Substitutions in an antibody Fv against a PemK/MazF family toxin

The target is a type II toxin-antitoxin system PemK/MazF family toxin from Alphaproteobacteria.

Target sequence: MVAAQDQFPDAGDLYWLDFGEASGHEQSGRRPALVVSPRSYNSSSSFVVVCPVTRQSKPWPYKVPLVASSEISGFVLVDQVRSVDRRLRLRRFGGRASDDSLSEVRSVLASILGIPVAP

Starting Fv, numbered sequentially along each chain: VH: QVHLQQSGAELMKPGASVKISCKATGYTFTDVYSEWVKQRPGHGLEWLGEIYLENGKTHYNEKFKGKATFTTDTSSNTAYMQLSSLTSEDSAVYYCSRIYGAYFKLYWGQGTSVTVSS VL: DIVMTQATPSIPVTPGESVSISCRSNKSLLLGGVSTWLYWFLQRPGQSPRLLIFRVSYRASGVPDRFSGSGSGTAFTLRISRVEAADVGIYFCLQHSPTQNTFGAGTKLELK

All structures and binding effects here are computed predictions, and none is an experimental measurement.

The first mutant carries VL G32Q and S35D in CDR-L1 and R55I in CDR-L2. It ranks far lower than its parent, the starting design, and has no reliable modelled pose. In the parent, VL Ser35 hydrogen-bonds to the backbone of target Pro61, while VL Arg55 bonds to the backbone of target Lys63 and forms a salt bridge with target Glu104. Isoleucine can make neither arginine interaction, though the three effects cannot be separated.

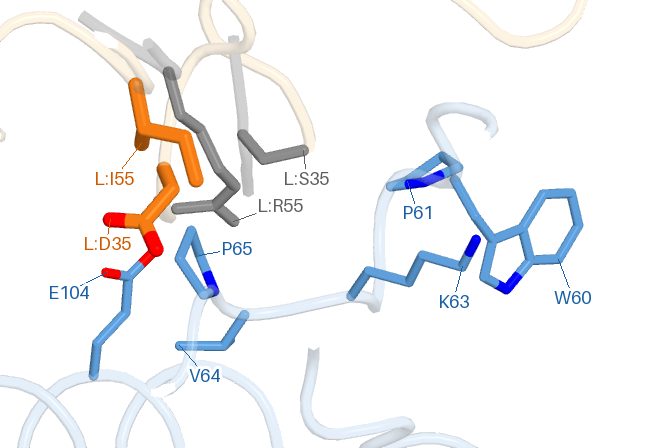
VL R55I and S35D, laid onto the parent's pose near target Pro61, Lys63 and Glu104, with old side chains gray, new ones orange and target residues blue. Here and below, any dashes link polar atoms that lie close in one sampled model; the text counts only contacts that most of the models share.

With VH A102Y, in CDR-H3, predicted binding is essentially unchanged, and the parent stays. The alanine rests against target Arg55 and makes a backbone hydrogen bond to target Ser73, whereas the tyrosine only brushes Ser73. These contacts appear dispensable here.

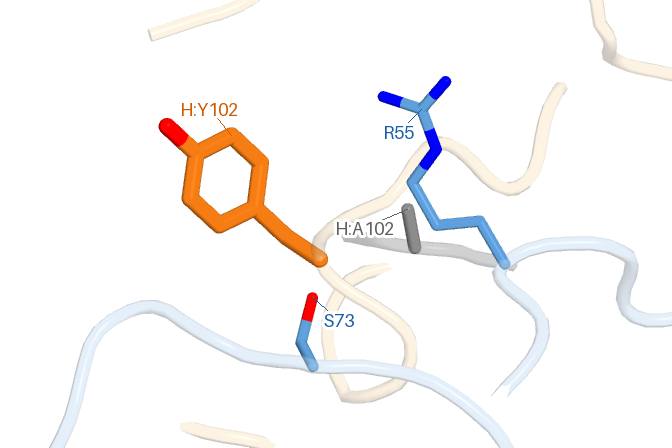
VH A102Y with target Arg55 and Ser73.

VL P98E, in CDR-L3, outperforms the parent in silico and replaces it. The proline has no stable contact, and the glutamate only grazes target Trp60, which explains little. Removing proline's backbone restraint may let the loop settle differently.

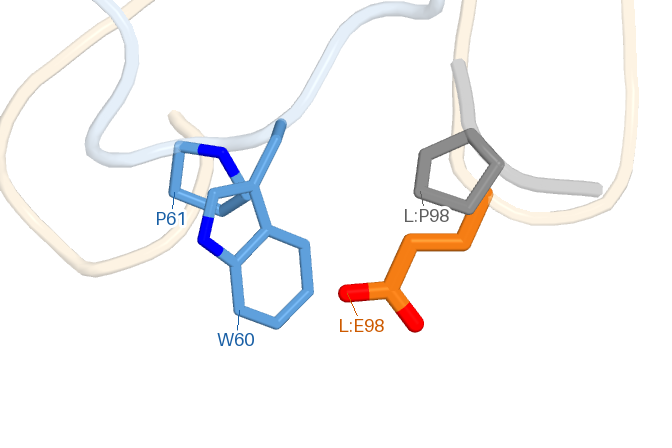
VL P98E with target Trp60 and Pro61.

Four CDR-H3 substitutions, VH I99K, G101I, Y103F and F104I, together reduce predicted binding sharply, leaving no dependable pose. In the parent, VH Ile99 meets target Ser57, and VH Phe104 lies against target Pro65, Leu66, Gly74 and Phe75. Adding a charge and bulk while removing that ring may disrupt the loop's fit.

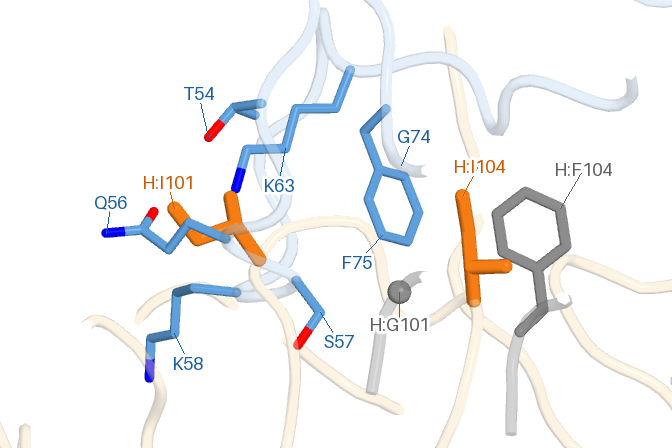
VH F104I and G101I, laid onto the parent's pose near target Ser57, Gly74 and Phe75.

VH F29I in CDR-H1, combined with VL R55Y, is inferior by the score. The isoleucine largely gives up the phenylalanine's contact with target Arg55. VL Tyr55 keeps the bond to the target's Lys63 backbone, but a neutral ring cannot form the salt bridge with Glu104. Hydrogen bonds from VL Trp37 to target Trp60 and from VL Tyr58 to target Glu104 also disappear, so the cost may be spread over several positions.

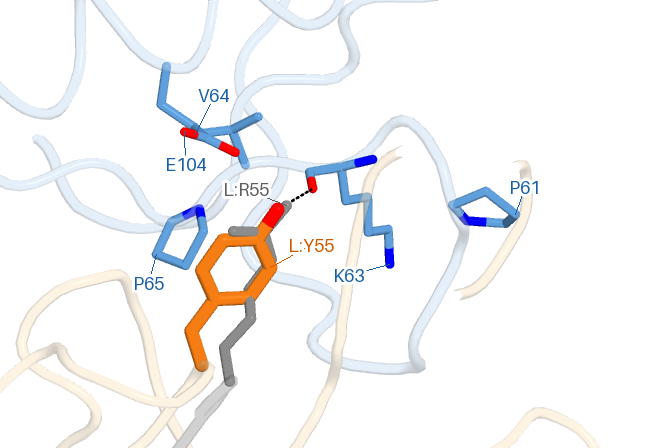
VL R55Y with target Lys63, Pro65 and Glu104.

The next mutant has VH F29W and V32D in CDR-H1 and G101A and Y103S in CDR-H3. Predicted binding is improved, and it becomes the parent. VH Ala101 fits against target Arg55 and Phe75, which glycine only skims, and VH Asp32 begins to reach target Gln56 and Ser57. VH Trp29 and Ser103 make no lasting contact. No single substitution can be credited.

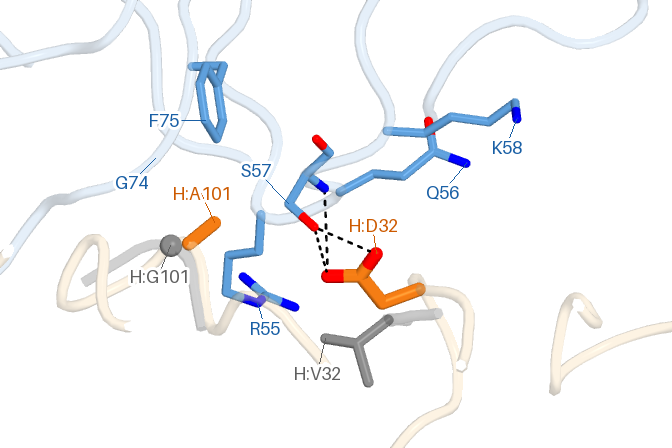
VH G101A and V32D with target Arg55, Gln56, Ser57 and Phe75.

On its own, VH Y33R in CDR-H1 is expected to hurt. Both side chains lie against target Lys58, and the arginine even adds a hydrogen bond to target Ser57. The likely cost is a positive charge beside the lysine, where a neutral ring sat before.

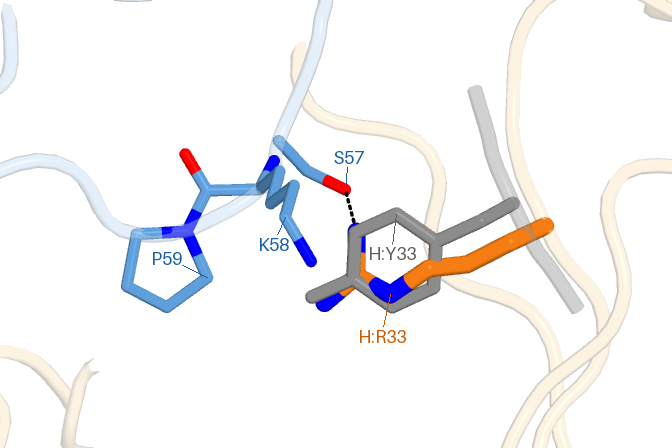
VH Y33R with target Ser57, Lys58 and Pro59.

A mutant with VH D32I and Y33S and, in CDR-L1, VL L31F and S35F underperforms badly in silico and cannot be placed with confidence. It removes the ring beside target Lys58 and the serine hydroxyl at target Pro61. Two phenylalanines may also crowd that proline, which VL Leu31 and Ser35 already touch.

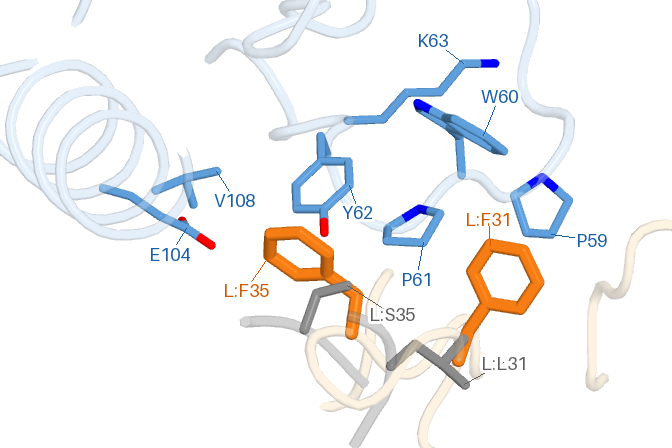
VL S35F and L31F with target Trp60, Pro61 and Tyr62.

VL G32T with Y58I, in CDR-L2, also ranks far lower, with an uncertain pose. The parent's VL Tyr58 covers target Pro65 and hydrogen-bonds to target Glu104, and isoleucine has neither its flat face nor its hydroxyl. Alternatively, branched threonine may not suit the glycine's place beside target Pro61 and Tyr62.

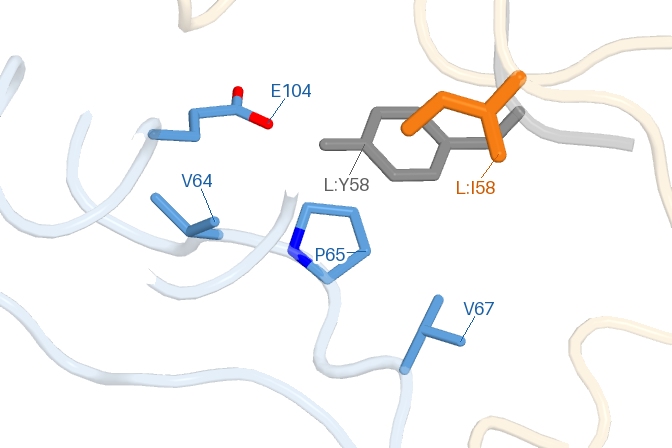
VL Y58I with target Pro65, Val67 and Glu104.

Combining VH A101V with VL L31Q, G32M and the framework substitution F54G greatly reduces predicted binding. The first three new residues all touch the target, but glycine loses the contacts of VL Phe54 with target Pro65 and Phe75. VL Trp37 and VL Arg55 also lose their bonds to the target backbone. The missing ring may leave a cavity that unsettles its neighbours, though it is not tested alone.

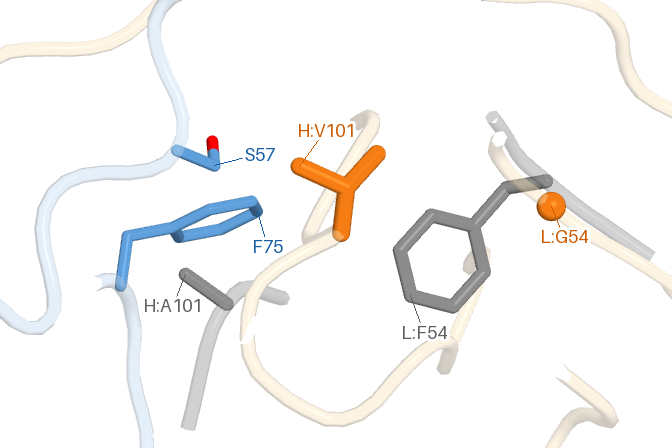
VH A101V and VL F54G with target Ser57 and Phe75, the old binder laid onto the new pose.

VH D32P, Y33D and F104L with VL Y58Q make a mutant that is far inferior by the score and has no trustworthy pose. Aspartate might seem a good partner for target Lys58, but VH Glu50 already pairs with that lysine in the starting design. Losing three aromatic rings and constraining CDR-H1 with proline could each contribute.

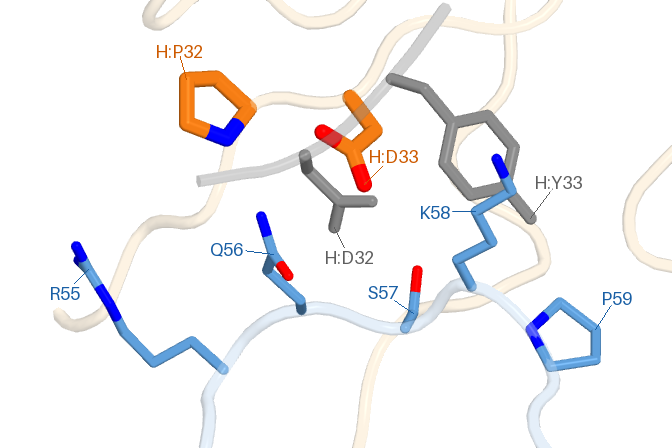
VH Y33D and D32P with target Gln56, Ser57 and Lys58.

VH Y33R and F104L together with VL S35V rank far below the parent, again without a credible pose. Besides placing arginine near target Lys58, this mutant swaps the serine for a valine, whose side chain cannot bond to the backbone of target Pro61.

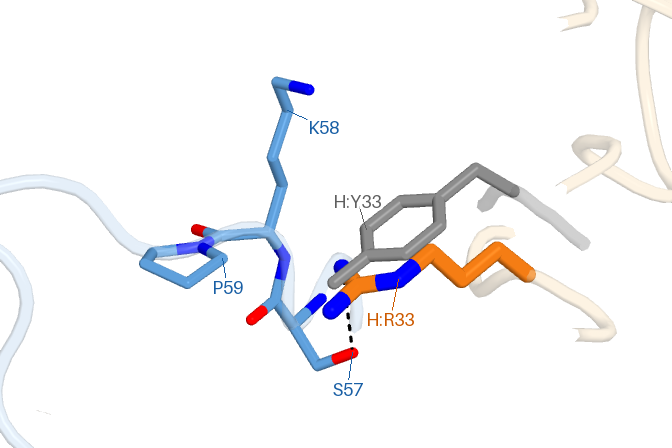
VH Y33R with target Ser57, Lys58 and Pro59.

With only VH Y33R and F104L, the mutant still underperforms, but less severely. The arginine bonds to target Ser57 and loses the contact with Lys58, while the leucine retains just a light touch on target Phe75. The comparison with the previous mutant isolates VL S35V as the cause of the further drop, suggesting that the small hydroxyl-bearing side chain matters.

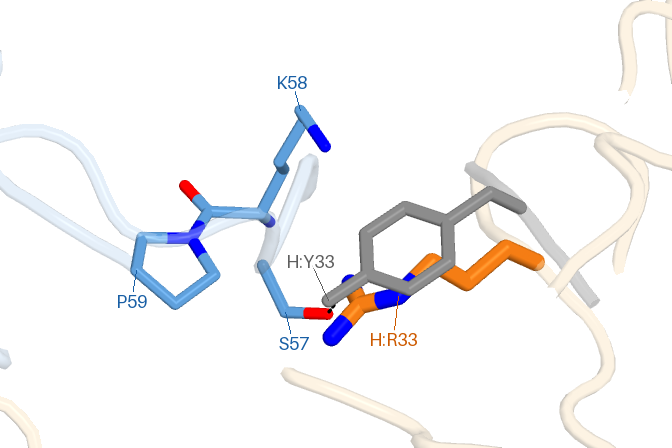
VH Y33R beside target Ser57, Lys58 and Pro59.

VH I99H and A101G, both in CDR-H3, are together expected to help, and this mutant becomes the parent. Both new residues touch the target more lightly than the old ones, histidine at Ser57 and glycine around Arg55 and Phase75's ring. The gains appear elsewhere: VH Asp32 settles against target Gln56, and VH Ala102 against target Arg55. The pair may help by letting the neighbouring loops seat better.

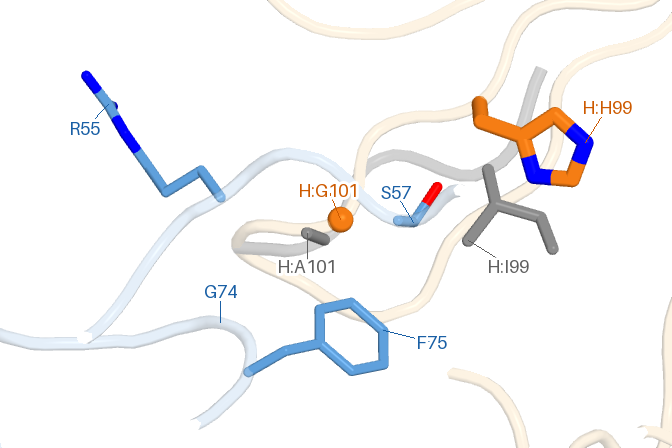
VH A101G and I99H with target Arg55, Ser57, Gly74 and Phe75.

Predicted binding is reduced by VH D32V and Y33H with VL Y58W. In this parent, VH Asp32 hydrogen-bonds to both the side chain and the backbone of target Ser57, and nonpolar valine loses all steady contact. VH His33 stays against target Lys58. VL Trp58 keeps the contacts with target Pro65 and Val67 but not the bond to Glu104.

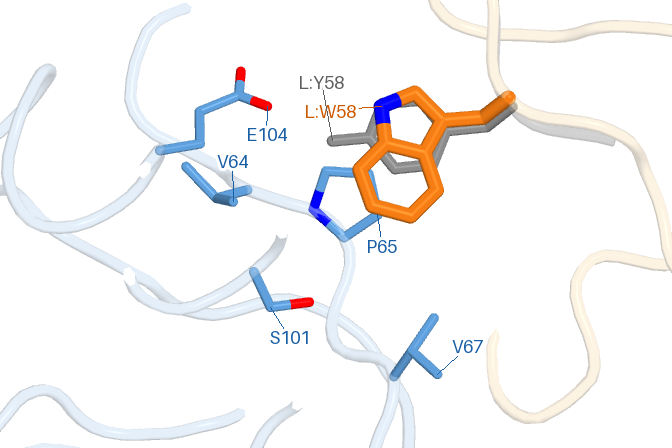
VL Y58W with target Pro65, Val67 and Glu104.

VH D32V and VL Y58W, without the histidine, likewise rank lower, so VH Y33H is not needed for the loss. The tryptophan now also reaches target Asp100, but the hydrogen bonds to target Ser57 and Glu104 are again missing, and either absence could be responsible.

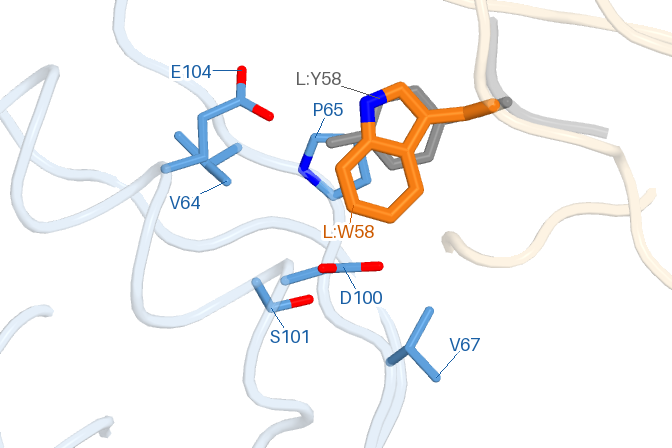
VL Y58W with target Pro65, Val67, Asp100 and Glu104.

VL Y58W with the CDR-H3 substitutions VH S103Y and K105M is superior by the score and is carried forward. The larger indole ring spans target Pro65, Val67, Asp100, Ser101 and Glu104. VH Tyr103 only grazes target Val67, and VH Met105 makes no steady contact. VH Ala102 moves from target Arg55 and Ser73 to Pro65, while VH Trp29 meets that arginine and VH Tyr100 meets the serine. Credit cannot be divided, but tryptophan is evidently acceptable here, which points to VH D32V as the likelier liability in the two preceding mutants.

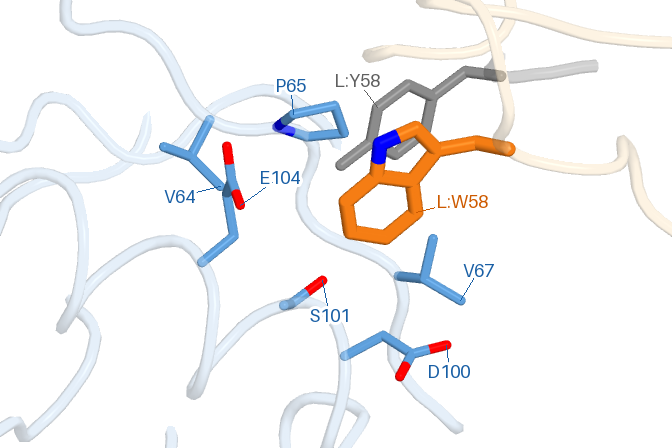
VL Y58W with target Pro65, Val67, Asp100, Ser101 and Glu104.

This mutant is the best overall. It ranks far higher than the starting design, has a confidently predicted interface, and differs by VH F29W, V32D, I99H and K105M and VL Y58W and P98E.

Final Fv: VH: QVHLQQSGAELMKPGASVKISCKATGYTWTDDYSEWVKQRPGHGLEWLGEIYLENGKTHYNEKFKGKATFTTDTSSNTAYMQLSSLTSEDSAVYYCSRHYGAYFMLYWGQGTSVTVSS VL: DIVMTQATPSIPVTPGESVSISCRSNKSLLLGGVSTWLYWFLQRPGQSPRLLIFRVSWRASGVPDRFSGSGSGTAFTLRISRVEAADVGIYFCLQHSETQNTFGAGTKLELK

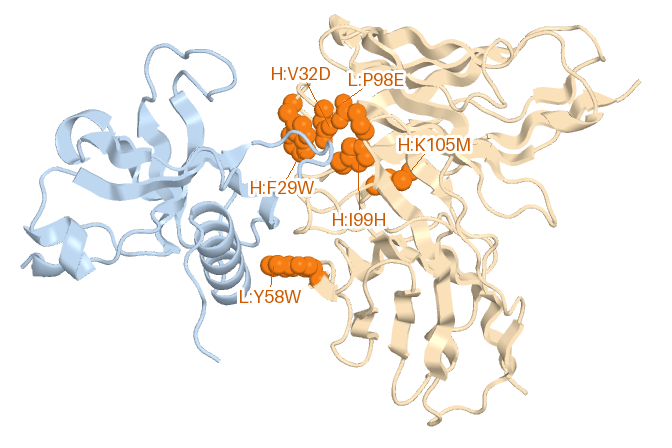
The final complex, with the target pale blue, the binder pale orange and side chains that differ from the start as orange spheres.

The predictions favor a binder that meets the target's Arg55 to Tyr62 loop with acidic and hydrogen-bonding groups. VH Asp31 and Glu50 pair with target Arg55 and Lys58, VH Asp32 bonds to target Ser57, and a neutral ring at VH 33 lies against Lys58. A small serine at VL 35 and an arginine at VL 55 bond to the target backbone at Pro61 and Lys63.

The target's nonpolar surface around Pro59, Pro65, Val67 and Phe75 is best served in these models by aromatic rings: VL Trp37, VL Phe54, and tyrosine or tryptophan at VL 58. The predictions disfavor arginine at VH 33, valine at VL 35 and probably valine at VH 32. Mutants that put nonaromatic residues at VL 54 or 58, or replace VL Gly32 or Arg55, also fare poorly, though always alongside other substitutions.